Interviewer: The site on this poppy (Papaver) thioredoxin domain-containing protein offers aromatic rings, prolines, exposed backbone and a few charges. How does a minibinder cover the greasy parts while satisfying the polar ones?

The target is: MGAQHSHPYGGQLDHNGSAIQEIHSKHEWRTLLGKTYGSNHLMVVDFTALWCGPCKFFEPTIVEFALKFRDVTFVKIDVDVLPEVANDFNVTAIPAFVMIKEGKEIDKVVGVNKEALEMKIEKHRSQGQQHPLLLQHL

The starting binder is: EEEENIVDIIDLKTSLLIAAARMKKESLPLGRPGITNDAAEVKISPDGKTLYIAWRPGQYPKDTLPAPSKEVRKIIKAAKKKLAQ

The two are predicted to dock like this:
């Protein structure tokens, strides 16, 4: 009975950060947000809902990004479960992808736009990645 | 205490459903003559690029996503015809 539930349902939320973390409570959110302090790691929050067709359409792309950008934490929040968090980031249309460093929103993409989201994730993941010449002058 | 509507947001160039929102009916953009629907209020953005379908309570199609439903596709077609006039 129980063994077949361990992989298909939650086994993709492993310790490598390749899975999308689903947050279901304000307590979980505060804990996760607190972990962003004191680091340069990028967190991308996918605001979604069960009634959101474009969110379902875009889901495979977010899974692809989570596997591609293993140095980025991907989080999913249902706006009907955590409306206060969505309101804190002024999320009105979904899907919305809020990019966070050190507990602060640093960028946002609203709606289905794979190119814009990928470009912004690349821009913000590992601050020095895109500027090797700048690092040479240090 | 007004109920909020589910609003589908469509890019008219691609005919793709790109976002959805829950908002009050009075917050919708300006209406357009000649596009009526018993289940929804339908608005086209002033620049003609975005379609908003605000479903009346209980009228939201429970279609299989991610593709637009048949009803949404009919509304898109009507909106494109109006913009071409």
């Amino acid at each position: 009975m129980g063994a077949q539930h361990s992989h298909p349902y939650g086994g993709q939320l492993d310790h490598n950060g390749s899975a999308i973390q689903e947050i279901h409570s304000k307590h979980e959110w505060r804990t996760l947000l607190g972990k962003t302090y004191g680091s340069n790691h990028l967190m991308v929050v996918d605001f979604t809902a069960l009634w959101c067709g474009p969110c379902k359409f875009f889901e495979p792309t977010i899974v692809e990004f989570a596997l591609k950008f293993r140095d980025v934490t991907f989080v999913k929040i249902d706006v009907d479960v955590l409306p206060e968090v969505a309101n804190d980031f002024n999320v009105t249309a979904i899907p919305a992808f809020v990019m966070i460093k050190e507990g602060k929103e640093i960028d946002k993409v609203v709606g289905v736009n794979k190119e814009a989201l990928e470009m912004k994730i690349e821009k913000h993941r590992s601050q020095g990645q895109q500027h090797p010449l700048l690092l040479q002058h240090l | 205490e007004e109920e909020e509507n589910i609003v589908d947001i469509i890019d008219l160039k691609t005919s793709l459903l790109i976002a959805a929102a829950r908002m009050k009916k009075e917050s919708l953009p300006l209406g357009r003559p000649g596009i009526t629907n018993d289940a929804a209020e339908v608005k086209i953005s002033p620049d003609g690029k975005t379609l908003y379908i605000a479903w009346r309570p209980g009228q939201y199609p429970k279609d299989t996503l991610p593709a637009p439903s048949k009803e949404v596709r009919k509304i898109i077609k009507a909106a494109k015809k109006k913009l071409a006039q």

Designer: It begins with a strand hydrogen-bonded to the backbone of the target's I94 and V112, and a loop beside the target's G53 and F57. Every structure and effect here is a computer prediction, with no lab measurement behind it. Each variant is compared with the template, the best design so far.

Interviewer: The binder's L17, on that strand, rests against the target's P54. What does L17A do?

Designer: It ranks far worse, and the model finds no convincing way to dock it. A lone methyl group probably cannot cover the proline ring as leucine does.

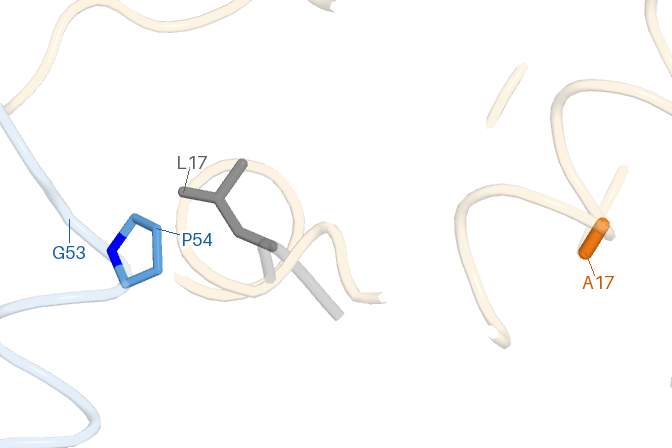
L17A near the target's G53 and P54, with the old side chain gray, the new one orange and target residues blue. Throughout, dashed lines are the polar contacts of just the one model drawn; only those that persist from model to model count as bonds in the text.

Interviewer: And L17F, putting a ring at that same P54 contact?

Designer: That ranks worse. F17 still meets P54, but the binder's L65 loses the target's G53. The larger ring may crowd the neighboring binder loop.

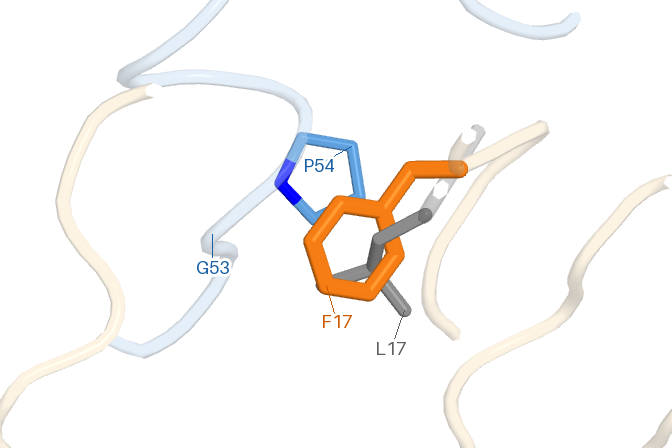
L17F beside the target's G53 and P54.

Interviewer: In that loop, P66 lies against the target's F57. How does P66I fare?

Designer: It ranks better and becomes the template. I66 keeps F57 and also reaches the target's P54, so the likely benefit is one hydrophobic side chain spanning both rings.

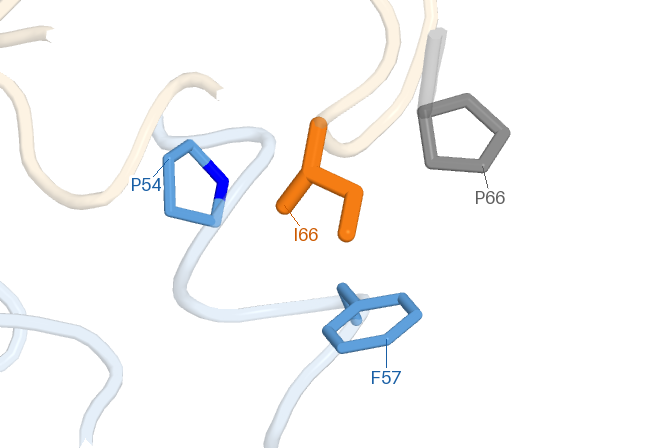
P66I with the target's P54 and F57.

Interviewer: Take R22Y+I66L. On the strand, R22 lies against the target's W51 and forms a salt bridge with its D80, while I66 covers P54 and F57.

Designer: The pair ranks far worse, with no reliable pose. Tyrosine lacks the charge for the salt bridge, and leucine branches differently from isoleucine. Either could be responsible.

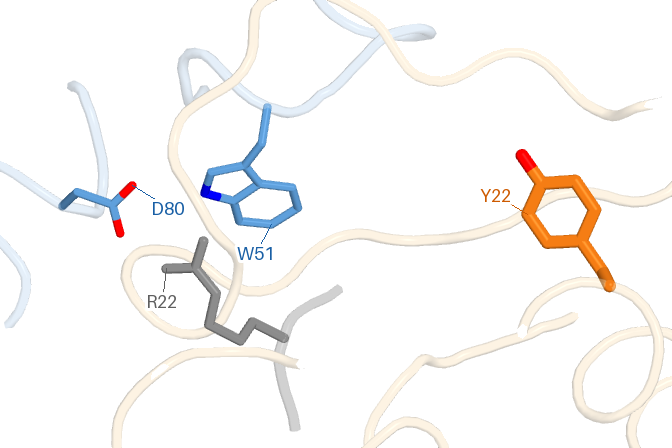
R22Y near the target's W51 and D80.

Interviewer: I9, on the binder's first strand, only grazes the target's A93. What about I9W?

Designer: This ranks far worse, and the docking becomes uncertain. So light a contact explains little, though the bulky indole might disturb the binder's own packing.

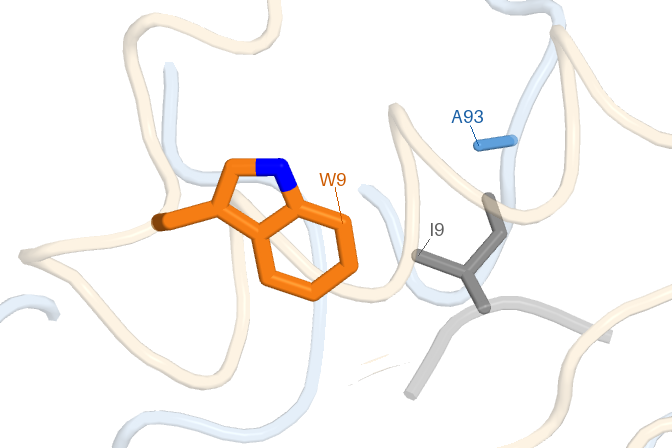
I9W near the target's A93.

Interviewer: In the current template, L17 just brushes the target's P54. What comes of L17I?

Designer: The variant ranks better, and we carry it forward. I17 sits properly against P54. Isoleucine branches close to the backbone, which suits strands, and it seems to place its bulk more usefully than leucine without the size of phenylalanine.

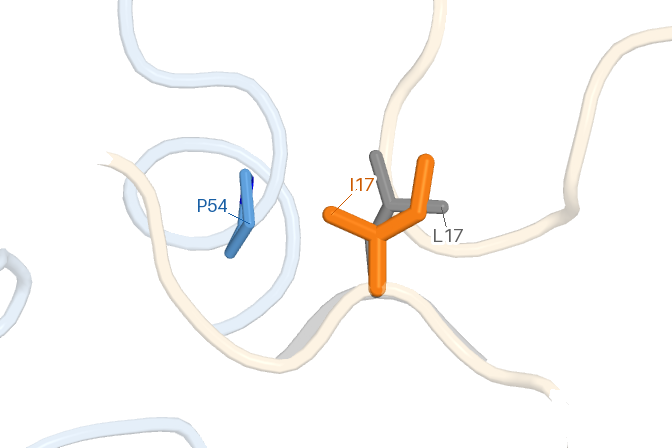
L17I beside the target's P54.

Interviewer: Consider I9S+A19M. I9 skims the target's A93, and A19, on the contacting strand, lightly touches its P54, A93, I94, P95 and G111.

Designer: Together they rank far worse, leaving no trustworthy complex. With so many close neighbors, position 19 may have no room for methionine, but serine also removes hydrophobic bulk at 9. Their effects can't be separated.

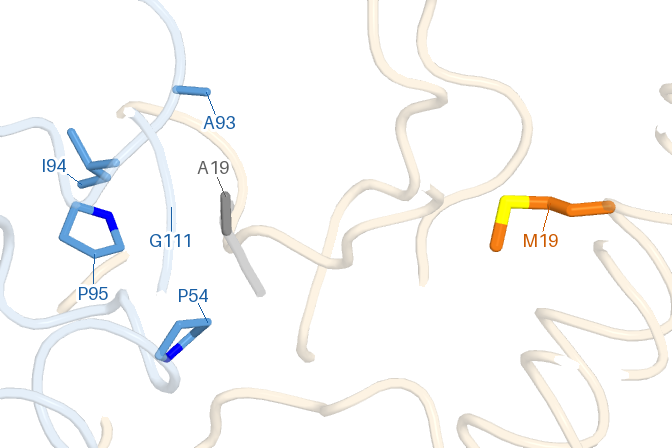
A19M among the target's P54, A93, I94, P95 and G111.

Interviewer: Back in the loop, L65 now contacts the target's G53 and K56. How does L65I compare?

Designer: It ranks worse. I65 holds G53 but lets go of K56. Branching near the backbone may fit this loop position poorly.

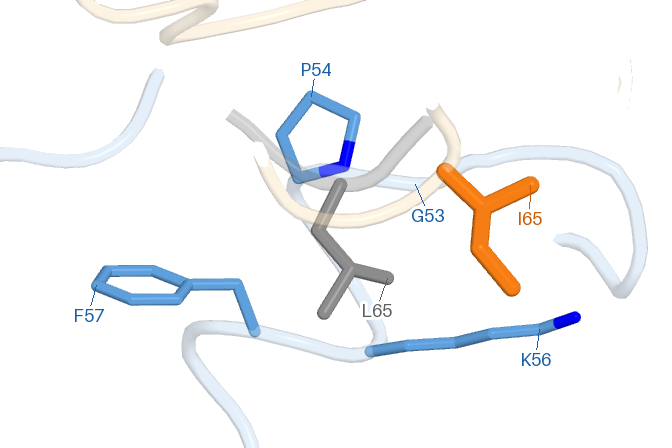
L65I with the target's G53, P54, K56 and F57.

Interviewer: What happens with R22L, at the arginine that meets the target's W51 and D80?

Designer: It ranks far worse, and no dependable pose emerges. Arginine can lie along an indole while pairing its charged tip with a carboxylate. Leucine offers only the hydrophobic part, so the missing salt bridge is a plausible cause.

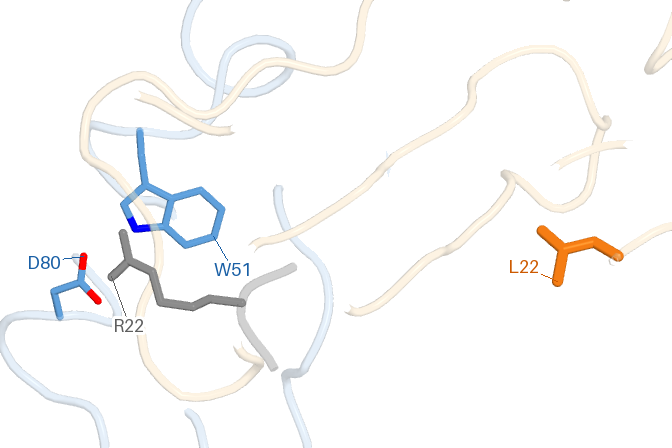
R22L near the target's W51 and D80.

Interviewer: And L65G, which removes the side chain touching the target's G53 and K56?

Designer: The ranking is essentially unchanged, and the template keeps leucine. G65 makes only faint contact with the target's G53 and P54. Leucine's contacts appear dispensable, then, which suggests isoleucine's trouble is its shape more than losing K56.

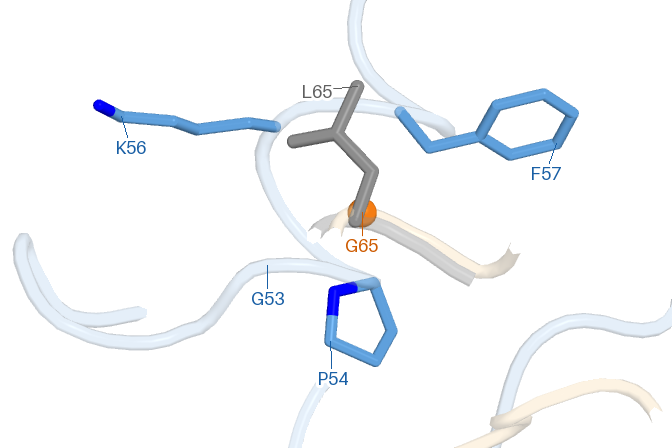
L65G with the target's G53, P54, K56 and F57.

Interviewer: Where does I9M land, at that glancing contact with the target's A93?

Designer: It ranks far worse, without a credible docking, even though methionine is hydrophobic and similar in size. The interface contacts don't account for this. My inference is that isoleucine's shape supports the binder's own sheet.

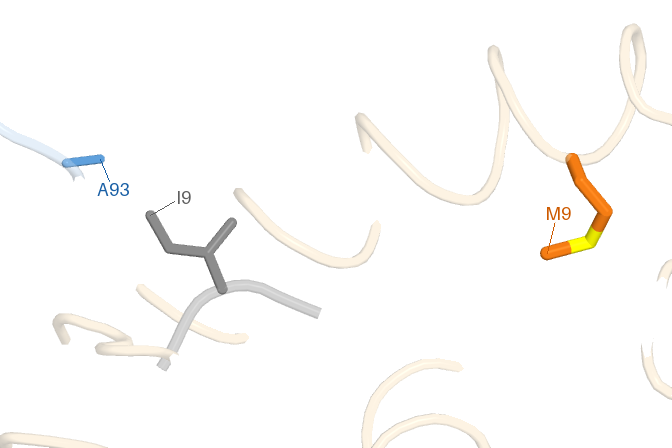
I9M near the target's A93.

Interviewer: On the same strand, I6 leans on the target's W51. What does I6E give?

Designer: A variant that ranks far worse and cannot be placed with confidence. Glutamate trades a greasy contact for a charge that prefers water, probably a poor partner for the indole.

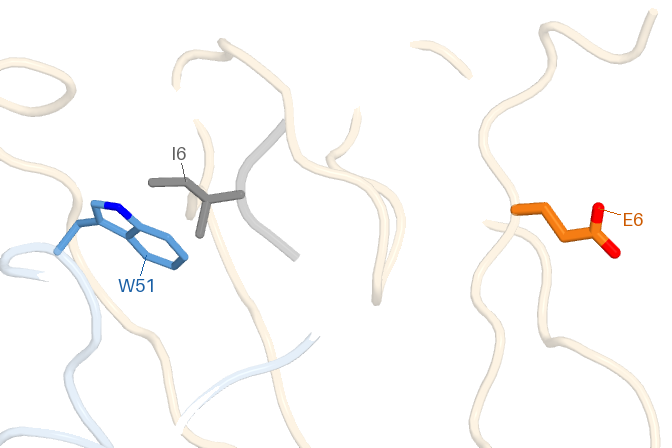
I6E near the target's W51.

Interviewer: Now Y60F+L65Y, both in the loop. Y60 hydrogen-bonds to the backbone of the target's W51, and L65 touches its G53 and K56.

Designer: This combination ranks worse. F60 has no hydroxyl for that bond and hardly reaches W51. Y65 keeps both of leucine's contacts, but the binder's I66 comes away from the target's P54. The lost bond or a shifted loop could explain it.

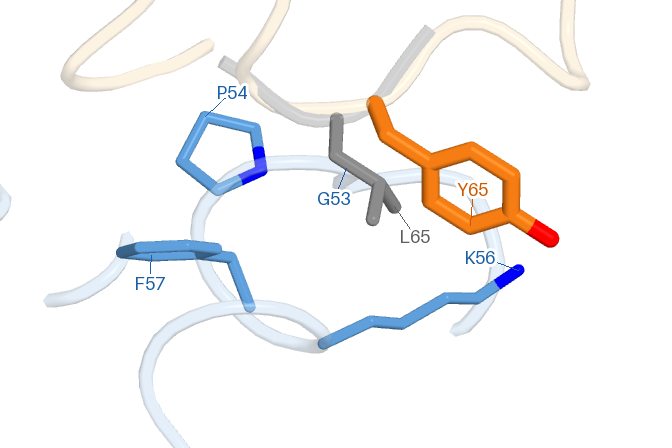
L65Y with the target's G53, P54, K56 and F57.

Interviewer: What about Y60R+T64Q? Y60 has that bond to W51, and T64, also in the loop, grazes the target's G53.

Designer: The pair ranks better, so both changes enter the template. R60 still bonds to the W51 backbone, as arginine's hydrogen-bond donors allow, and Q64 still only grazes G53. The contacts don't explain the gain, and neither change can take the credit alone.

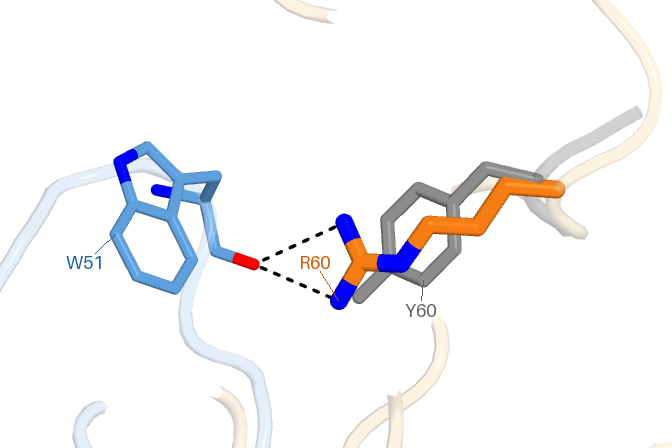
Y60R beside the target's W51.

Interviewer: Take I18F+R60S. On the strand, I18 pairs backbone to backbone with the target's V112, while R60 bonds to W51.

Designer: That ranks far worse, with the pose left unresolved. Serine may be too short to reach the W51 backbone. Phenylalanine could in principle keep the strand pairing, but its bulk might also contribute.

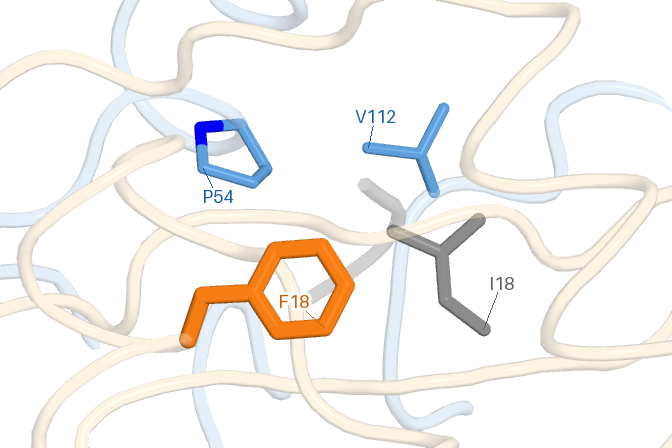
I18F near the target's P54 and V112.

Interviewer: And I18W+I66Y, replacing the partner of the target's V112 and the side chain over its P54 and F57?

Designer: These rank worse. W18 keeps the backbone bond and adds contact with the target's V110 and G111. Y66 touches F57 and V112 but leaves P54, and the binder's L65 loses the target's G53 and K56. The two large rings may push the loop aside, so new contacts need not mean a better fit.

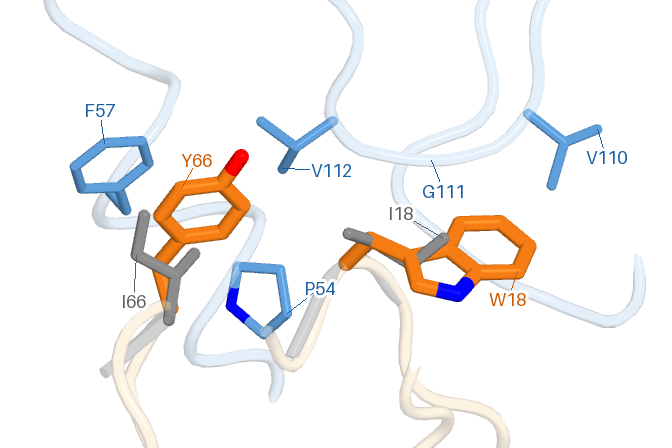
I18W+I66Y with the target's P54, F57, V110, G111 and V112.

Interviewer: How about A21I+R22L? A21, on the strand, sits against the target's A93, and R22 engages its W51 and D80.

Designer: The variant ranks worse. I21 contacts the target's T92 as well as A93, and L22 stays on W51. The D80 salt bridge is gone, though, as is the binder's R60 bond to W51, and those losses probably matter. R22L alone left no clear pose, but the template has since changed, so I can't credit A21I with the difference.

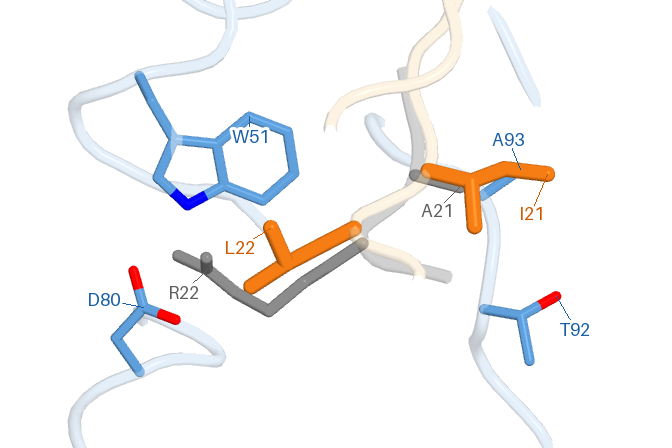
A21I+R22L with the target's W51, D80, T92 and A93.

Interviewer: What does I66P do, restoring proline where isoleucine covers the target's P54 and F57?

Designer: It ranks far worse. P66 touches both rings, yet the binder's L65 loses the target's G53 and K56. Since glycine was tolerated at 65, those losses may just signal a displaced loop. Proline's rigid backbone could hold it in a less suitable shape.

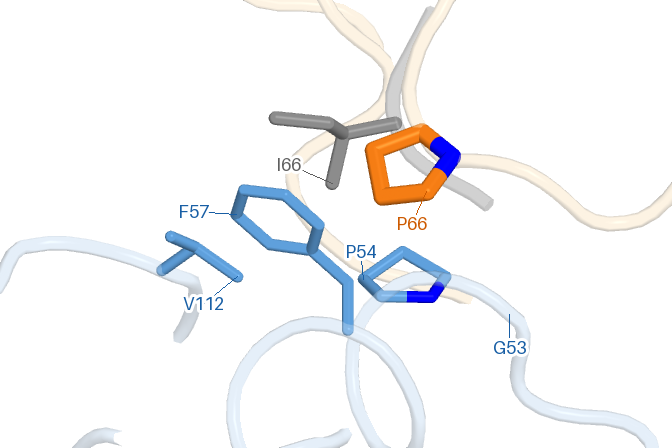
I66P with the target's G53, P54, F57 and V112.

Interviewer: Which design comes out on top overall?

Designer: The one carrying L17I+Y60R+T64Q+P66I. It ranks far better than the start, and its interface is predicted with confidence.

Its sequence is: EEEENIVDIIDLKTSLIIAAARMKKESLPLGRPGITNDAAEVKISPDGKTLYIAWRPGQRPKDQLIAPSKEVRKIIKAAKKKLAQ

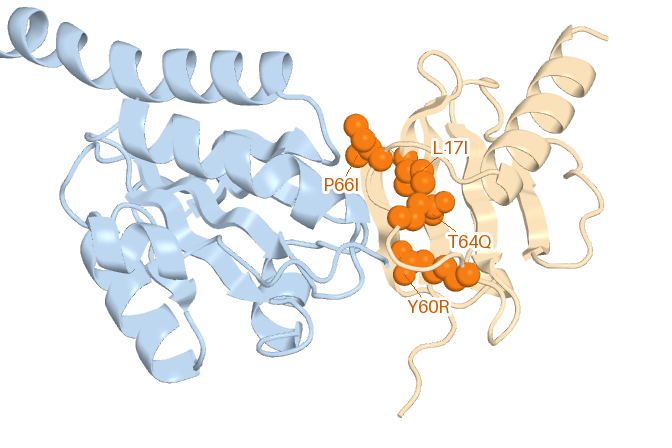
The final complex, with the target pale blue, the binder pale orange and side chains that differ from the start as orange spheres.

Interviewer: So what does this target want from a binder?

Designer: The predictions favor a strand whose backbone pairs with the target's V112 and I94 through binder positions 18 and 20. The target's W51 is surrounded by the binder's hydrophobic I6, small A20 and R22, whose positive charge also pairs with the target's D80. A long hydrogen-bond donor at binder position 60 reaches the W51 backbone, with arginine favored in the company of Q64.

Over the target's P54 and F57, the predictions prefer medium-sized, branched hydrophobes: isoleucine at binder positions 17 and 66. They also favor keeping I9, despite its slight contact, while position 65 accepts leucine or glycine.

They argue against a negative charge at 6, alanine or phenylalanine at 17, an uncharged side chain at 22, isoleucine at 65 and proline at 66. Extra bulk at 18, 19 or 21 appears only in paired changes that rank worse, so that warning is less certain.